# Side-chain changes in a minibinder against arylacetamide deacetylase

The starting design is a 64-residue minibinder modeled against arylacetamide deacetylase from Pentapetalae.

Target sequence: MSEEPDTWLTDVADFSKVFISGDSAGGNIAHNLAVRLGAGSPELAPVLVRGYVLLAPYFGGTVKSKSEAEGPKEAFLNWELIDRFWRLSIPIGETTDHPLVNPFGPQSRSLEPLDLDPILVVMGGSDLLKDRAKDYAERLQNWGKDTQYVEFEGQQHGFFTINPNSEPATKLMQIIKTFVVEKST

Starting binder: VFDFKIDDDGLASLTLSFDLKDDDGNIIFSFSVTVIIPKKDKNGKKIPISEDDLKDLLLELLFS

Modelled complex:
Amino acid sequence: MSEEPDTWLTDVADFSKVFISGDSAGGNIAHNLAVRLGAGSPELAPVLVRGYVLLAPYFGGTVKSKSEAEGPKEAFLNWELIDRFWRLSIPIGETTDHPLVNPFGPQSRSLEPLDLDPILVVMGGSDLLKDRAKDYAERLQNWGKDTQYVEFEGQQHGFFTINPNSEPATKLMQIIKTFVVEKST
Amino acid sequence: VFDFKIDDDGLASLTLSFDLKDDDGNIIFSFSVTVIIPKKDKNGKKIPISEDDLKDLLLELLFS
């Protein structure tokens, strides 16, 4: 059974045009893969990753962003939940400034000299994490990286999962498909 | 949990989802990582890749 489905995959997929997407903590993971793999993903040859999509990436830091400090009271992902996730995820003795958590923490290596494949960053405008992700995208853009930032006004953390058939989620899918087409040519 | 899809435009995706649960088994947080692979231009040549090979690739991307 499994052998037969595998042959149709090879008829459809172009492994020289791979993209990696991650939502929430998966967006943090996708970022760290972009850094680890570097432009052109040489360690994966002949598989070629062409770009990354960070959906509501879950970055941290010991200094709160403006949205984390002052953010919308209606946010589904409130500060208590954000703090709880980090406490459950980070080893005892570490903080949210750890380089894998905060790409711009005091011990994090500079991303400026790195050669990175294209990155698309997407946030909901009512997400407490939005200003941290916006700062991430703006820093990369200022360093000349191919980085796009898209914010969906009024949308919560994970809106594309909560309401996958909604107009914002449908619009997001089109943005991702456009990104895939543009970066694989 | 793995989930494989091909949309109407031929865009293939393989998603690995994670749940963080409390002591009572209630899901506190969920997140995922997805590999997105567009269709071949001009129906390129077959490459014999098994489902297990694809899962191994995704796991290598995430954990190696």

The binder's second strand pairs with the target backbone at Phe19, Ser21 and Asp23. Binder Leu20 and Phe29 meet the target helix around Phe85, while binder Asp7 and Asp9 form salt bridges with target Lys177.

All structures are computed, and every statement about binding is a prediction from those models, not a measurement. Each mutant is compared with the incumbent, the best design so far. Residues belong to the binder unless marked as the target's.

## Phe4Ala + Lys39Glu + Glu51Asp

The mutant comes out behind in the prediction and has no reliable pose. Alanine removes the loop ring that rested on target Trp8 and Leu9. Glu39 adds negative charge where lysine grazed target Asp14, and Asp51 preserves a like charge formerly near target Asp6.

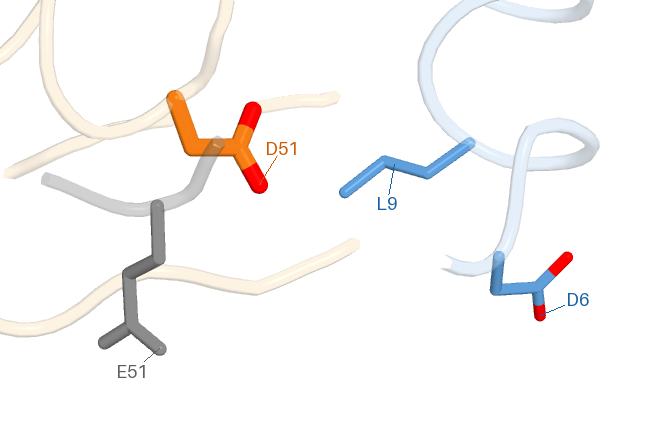
Glu51Asp near target Asp6 and Leu9, with the old side chain gray, the new one orange and target residues blue. Dashes in these pictures mark polar contacts in a single prediction; the text counts only contacts that most of the models share.

## Phe31Ile + Ile47Val + Leu57Ala

These changes give a predicted loss, with uncertain placement. All three shrink hydrophobic side chains. Only Phe31, on the second strand, had a firm target contact, with Ala25, making its ring a plausible source of the loss.

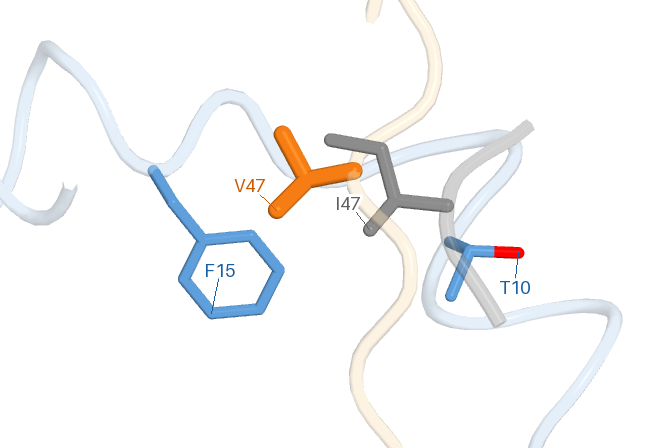
Ile47Val overlaid on the earlier pose, near target Thr10 and Phe15.

## Leu11Tyr + Asp22Trp + Ser64Tyr

By the model, this mutant is less likely to bind, and no dependable pose emerges. Aromatic rings replace a first-strand leucine against target Lys177, a loop aspartate skimming target Arg84, and the terminal serine hydrogen-bonded to target Arg36. Any could be too bulky.

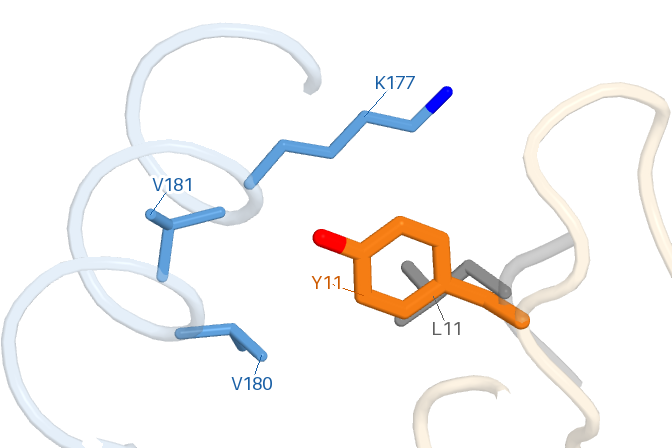
Leu11Tyr with target Lys177, Val180 and Val181.

## Leu11Phe + Asp41Tyr + Asp53Lys

A predicted gain makes this mutant the incumbent. Phe11 keeps the contact with target Lys177 and reaches target Val180, a nonpolar partner suited to its ring. Helical Lys53 newly lies against target Phe15, while Tyr41 gives up a salt bridge to target Lys17. The pose also shifts, so credit cannot be assigned.

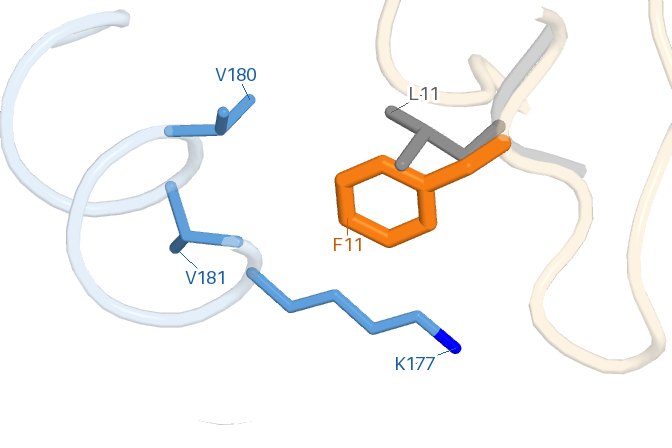
Leu11Phe with target Lys177, Val180 and Val181.

## Asp7Glu + Ile28Tyr + Val35Gly + Leu61Tyr

The predicted loss is large, and the binder cannot be placed reliably. Glycine may destabilize the pairing strand. Tyrosine may crowd the sites Ile28 held against target Arg84 and Leu61 held against target Ile20 and Leu44. Glu7 lengthens a salt-bridging side chain.

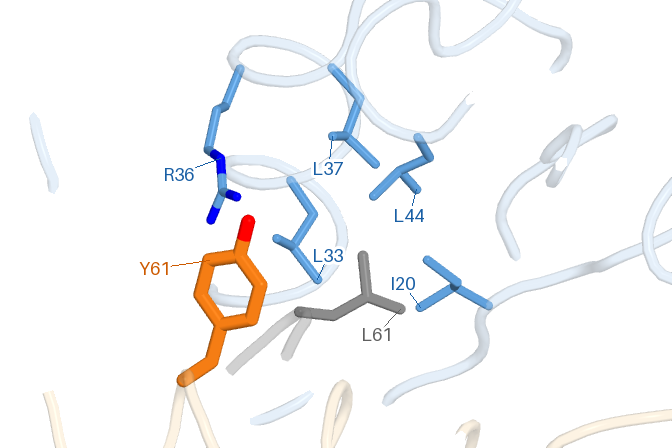
Leu61Tyr overlaid on the earlier pose, among target Ile20, Leu33, Arg36 and Leu44.

## Ile37Leu + Ile47Leu + Leu61Ile

Together these swaps are predicted to be harmful. Leu37 retains target Phe15 and Val18, Leu47 brushes target Val12, and Ile61 adds target Leu33. Elsewhere, Pro38 loses target Phe19 and Leu54 loses target Phe15, but other contacts form, leaving the result poorly explained.

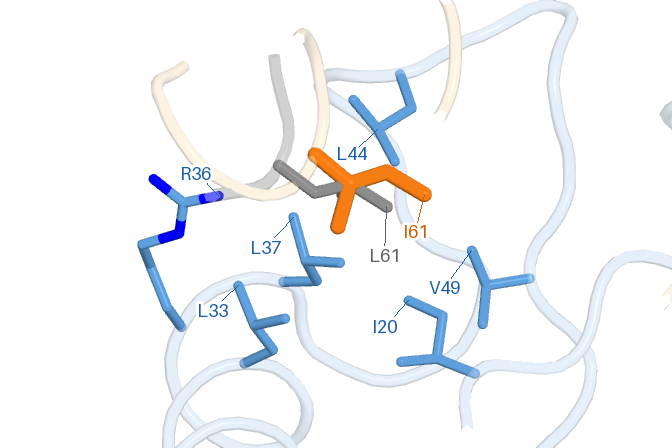
Leu61Ile among target Ile20, Leu33, Arg36 and Leu44.

## Phe11Gln + Pro38Lys + Lys42Met

This mutant falls behind in the prediction, its pose unresolved. Polar glutamine replaces the ring against target Val180, and lysine brings positive charge to where Pro38 touched target Lys17, Phe19 and Val180. Both seem poor matches. Lys42 had little target contact.

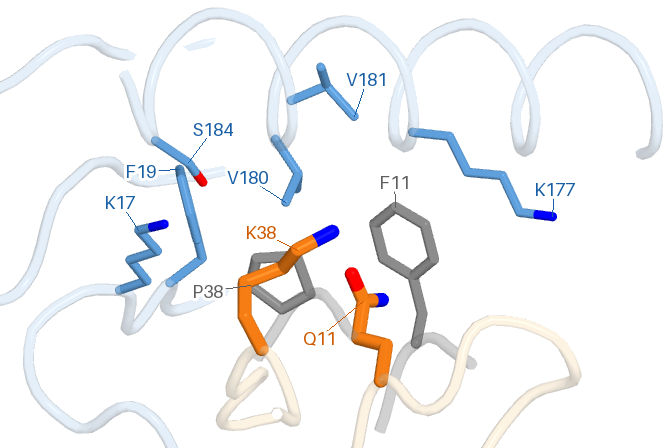
Pro38Lys and Phe11Gln near target Lys17, Phe19, Lys177 and Val180.

## Asp7Ala + Phe11Glu + Ile28Trp + Val33Thr

The model makes this mutant far less likely to bind and offers no trustworthy pose. Ala7 cannot form the salt bridge to target Lys177, and Trp28 adds considerable bulk. Glu11 and Thr33 introduce polarity where nonpolar side chains met target Val180 and Ile29, respectively.

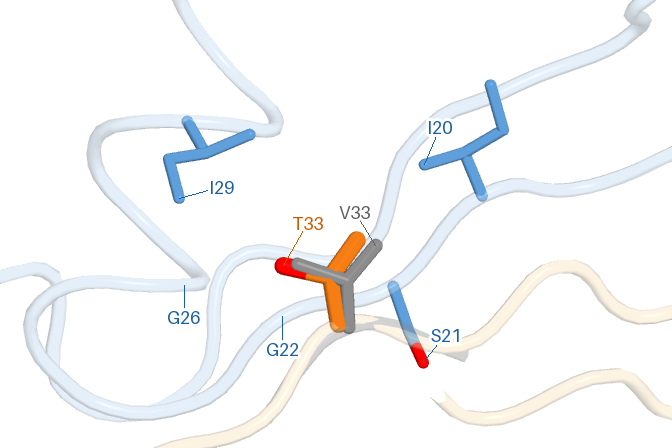
Val33Thr near target Ile20, Gly26 and Ile29.

## Glu60Arg + Leu61Ile + Ser64Asn

The mutant comes out ahead in the prediction and becomes the incumbent. On the helix, Arg60 reaches target Trp8, while Ile61 adds target Leu33 to its contacts with target Ile20 and Leu44. Asn64 loses serine's hydrogen bond to target Arg36. Leu61Ile also appeared in a losing mutant, so its own contribution is uncertain.

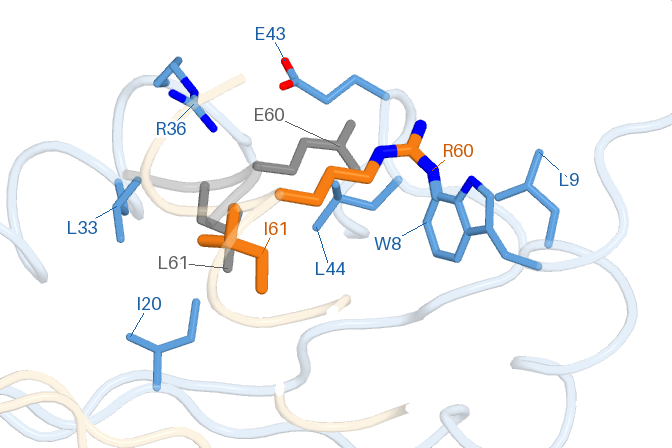
Leu61Ile and Glu60Arg near target Trp8, Ile20, Leu33 and Leu44.

## Leu14Gln + Leu20Ile + Val35Ile

These changes are predicted to be helpful and are carried forward. Ile35 settles against target Val18 and Ile20, whereas valine made only glancing contacts, so its extra carbon may fill hydrophobic space. Ile20 keeps target Phe85 and Leu88, and Gln14 has no stable target contact. The gain survives losing Asp7's salt bridge to target Lys177.

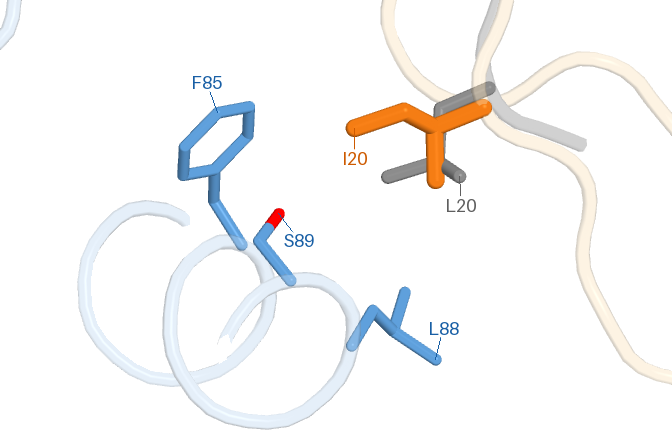
Leu20Ile with target Phe85, Leu88 and Ser89.

## Phe11Met + Lys40Phe + Arg60Met

The set is predicted to be harmless but no better, so the incumbent stays. Met11 remains on target Val180, trading target Val181 for Lys177, and Met60 meets target Leu44. Phe40 loses lysine's hydrogen bonds to the target backbone at Thr10 and Val12. Small gains and losses may cancel.

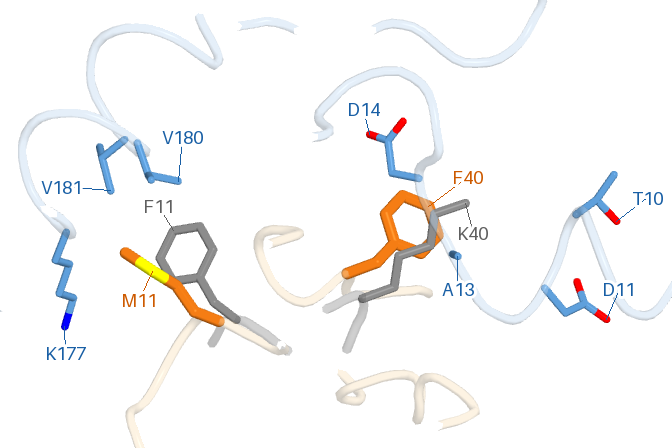
Lys40Phe and Phe11Met near target Thr10, Asp14, Lys177 and Val180.

## Phe31Gln + Ile36Lys + Ile49Leu + Leu62Ile

A large predicted loss follows, with no credible placement. Gln31 substitutes an amide for the ring against target Ala25 and Ile29. Lys36 may weaken the strand where it pairs with target Phe19, since isoleucine favors strands more. The other two swaps are conservative.

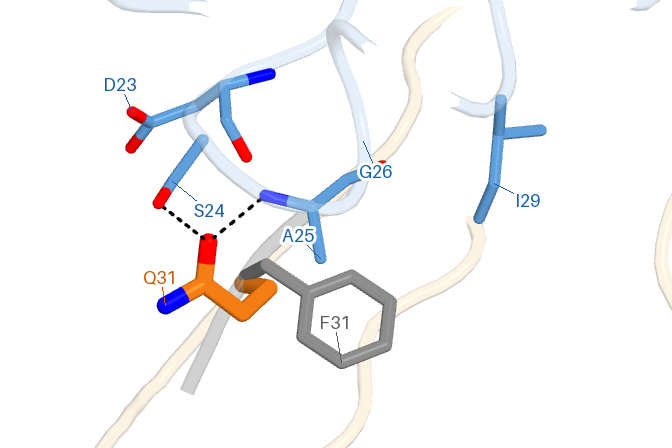
Phe31Gln near target Ala25, Gly26 and Ile29.

## Ile28Val + Ile37Leu + Lys39Val + Ile49Val

By the model, this mutant is more likely to bind, and it takes over as incumbent. Val49 sits more firmly on target Val12, and Val39 grazes target Val12 and Ala13, suggesting that compact nonpolar groups suit this loop. Val28 loses target Leu88, and Leu37 loses target Asp14. Phe2 gains a backbone hydrogen bond to target Thr161. Ile37Leu earlier accompanied a loss, so it earns no separate credit.

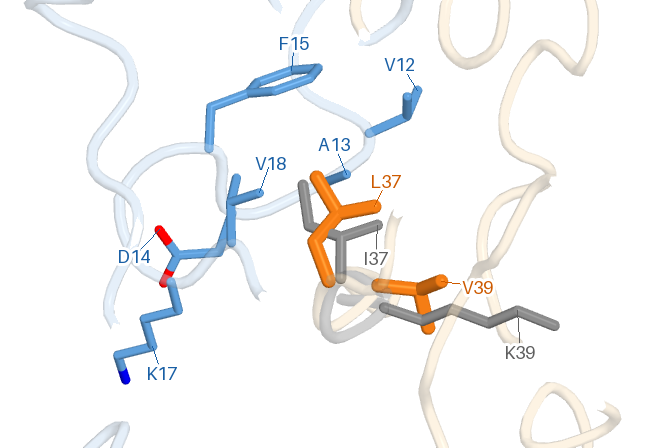
Ile37Leu and Lys39Val near target Val12, Ala13, Phe15 and Val18.

## Phe31Leu + Ile36Ser + Pro38His

The prediction puts this mutant far behind. Leu31 keeps target Ala25 but exchanges target Ile29 for Gly26. Ser36 still pairs with target Phe19, though serine favors strands less. His38 moves the backbone hydrogen bond from target Asp14 to Lys17. Phe2 also loses target Thr161 and Met173, suggesting that the disturbance spreads.

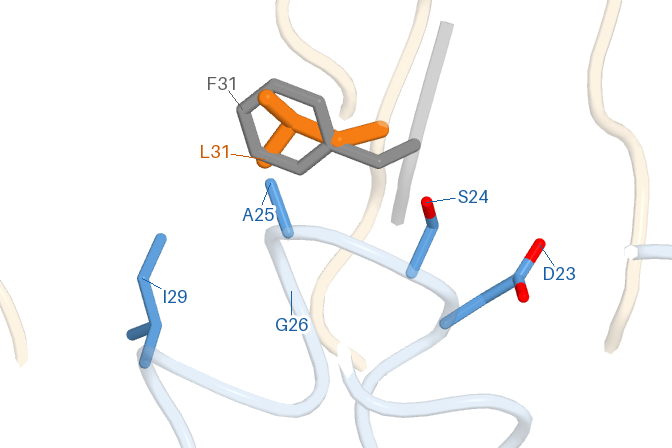
Phe31Leu near target Ala25, Gly26 and Ile29.

## Phe2Leu + Val28Leu + Phe29Tyr + Lys40Ser

The prediction is essentially unchanged, and the incumbent remains. Tyr29 hydrogen-bonds to the target backbone at Leu81 and Phe85 but leaves target Arg84 and Leu88. Leu2 keeps target Phe160 while losing target Leu55 and Met173, and Leu28 stays on target Arg84. Ser40 has no lasting contact, again suggesting that Lys40 is replaceable.

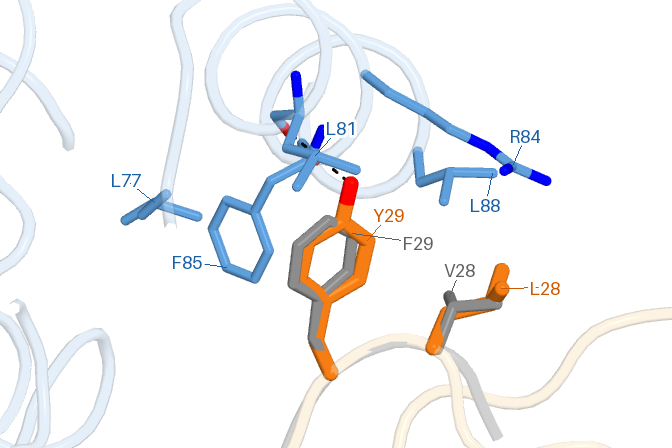
Phe29Tyr and Val28Leu near target Leu81, Arg84, Phe85 and Leu88.

## Phe2Tyr + Ile20Ala + Val28Leu + Leu62Ile

The result is a predicted loss. Tyr2 retains only target Leu55, losing target Phe160, Thr161 and Met173; its hydroxyl may fit this largely nonpolar site poorly. Ala20 no longer reaches target Leu88, though Leu28 now does. Ile62 gains a backbone hydrogen bond to target Arg36, which evidently does not compensate.

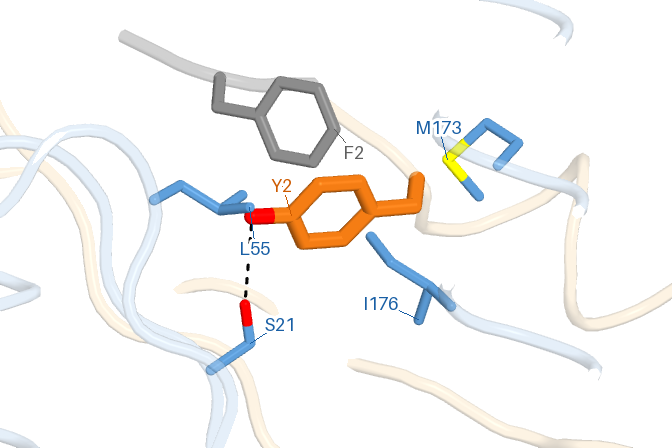
Phe2Tyr near target Leu55, Met173 and Ile176, with the old binder overlaid on the new pose.

## What the predictions favor

The best design is the incumbent established by Ile28Val + Ile37Leu + Lys39Val + Ile49Val. It comes out far ahead of the start in the prediction, with a confidently modeled interface.

Final binder: VFDFKIDDDGFASQTLSFDIKDDDGNIVFSFSVTIILPVKYKNGKKIPVSEDKLKDLLLRILFN

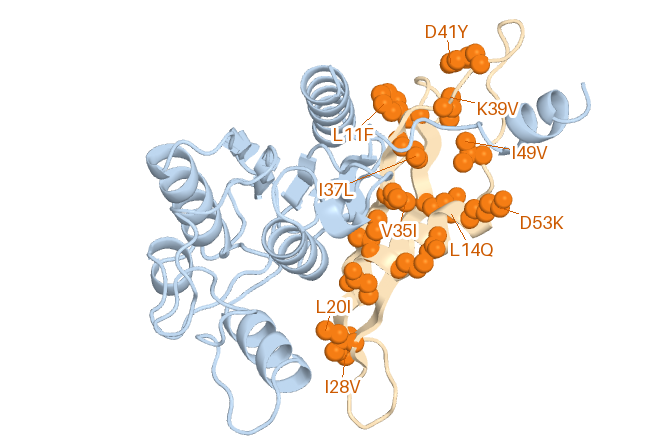
The final complex, with the target pale blue, the binder pale orange and side chains that differ from the start as orange spheres.

Because changes came in groups, preferences at single positions are inferences. The predictions favor a strand whose residues 32, 34 and 36 pair with target Asp23, Ser21 and Phe19, flanked by hydrophobic side chains: Phe31 and Val33 against target Ile29, Ile35 against target Val18 and Ile20, and Leu37 against target Phe15. Every mutant replacing Phe31, Ile36 or Pro38 has a predicted loss.

Around that strand, the models favor Phe2 near target Phe160 and Met173, phenylalanine or methionine at 11 against target Val180, and Ile20 with an aromatic residue at 29 against target Phe85. Branched aliphatic residues suit 49, near target Val12, and 61, near target Leu44. Asp9 and Asp22 supply salt bridges to target Lys177 and Arg84, while position 40 appears tolerant.

The predictions argue against polar groups at 11, large aromatics at 28 or 61, alanine at 20, and glycine or added polarity along the hydrophobic positions of the pairing strand.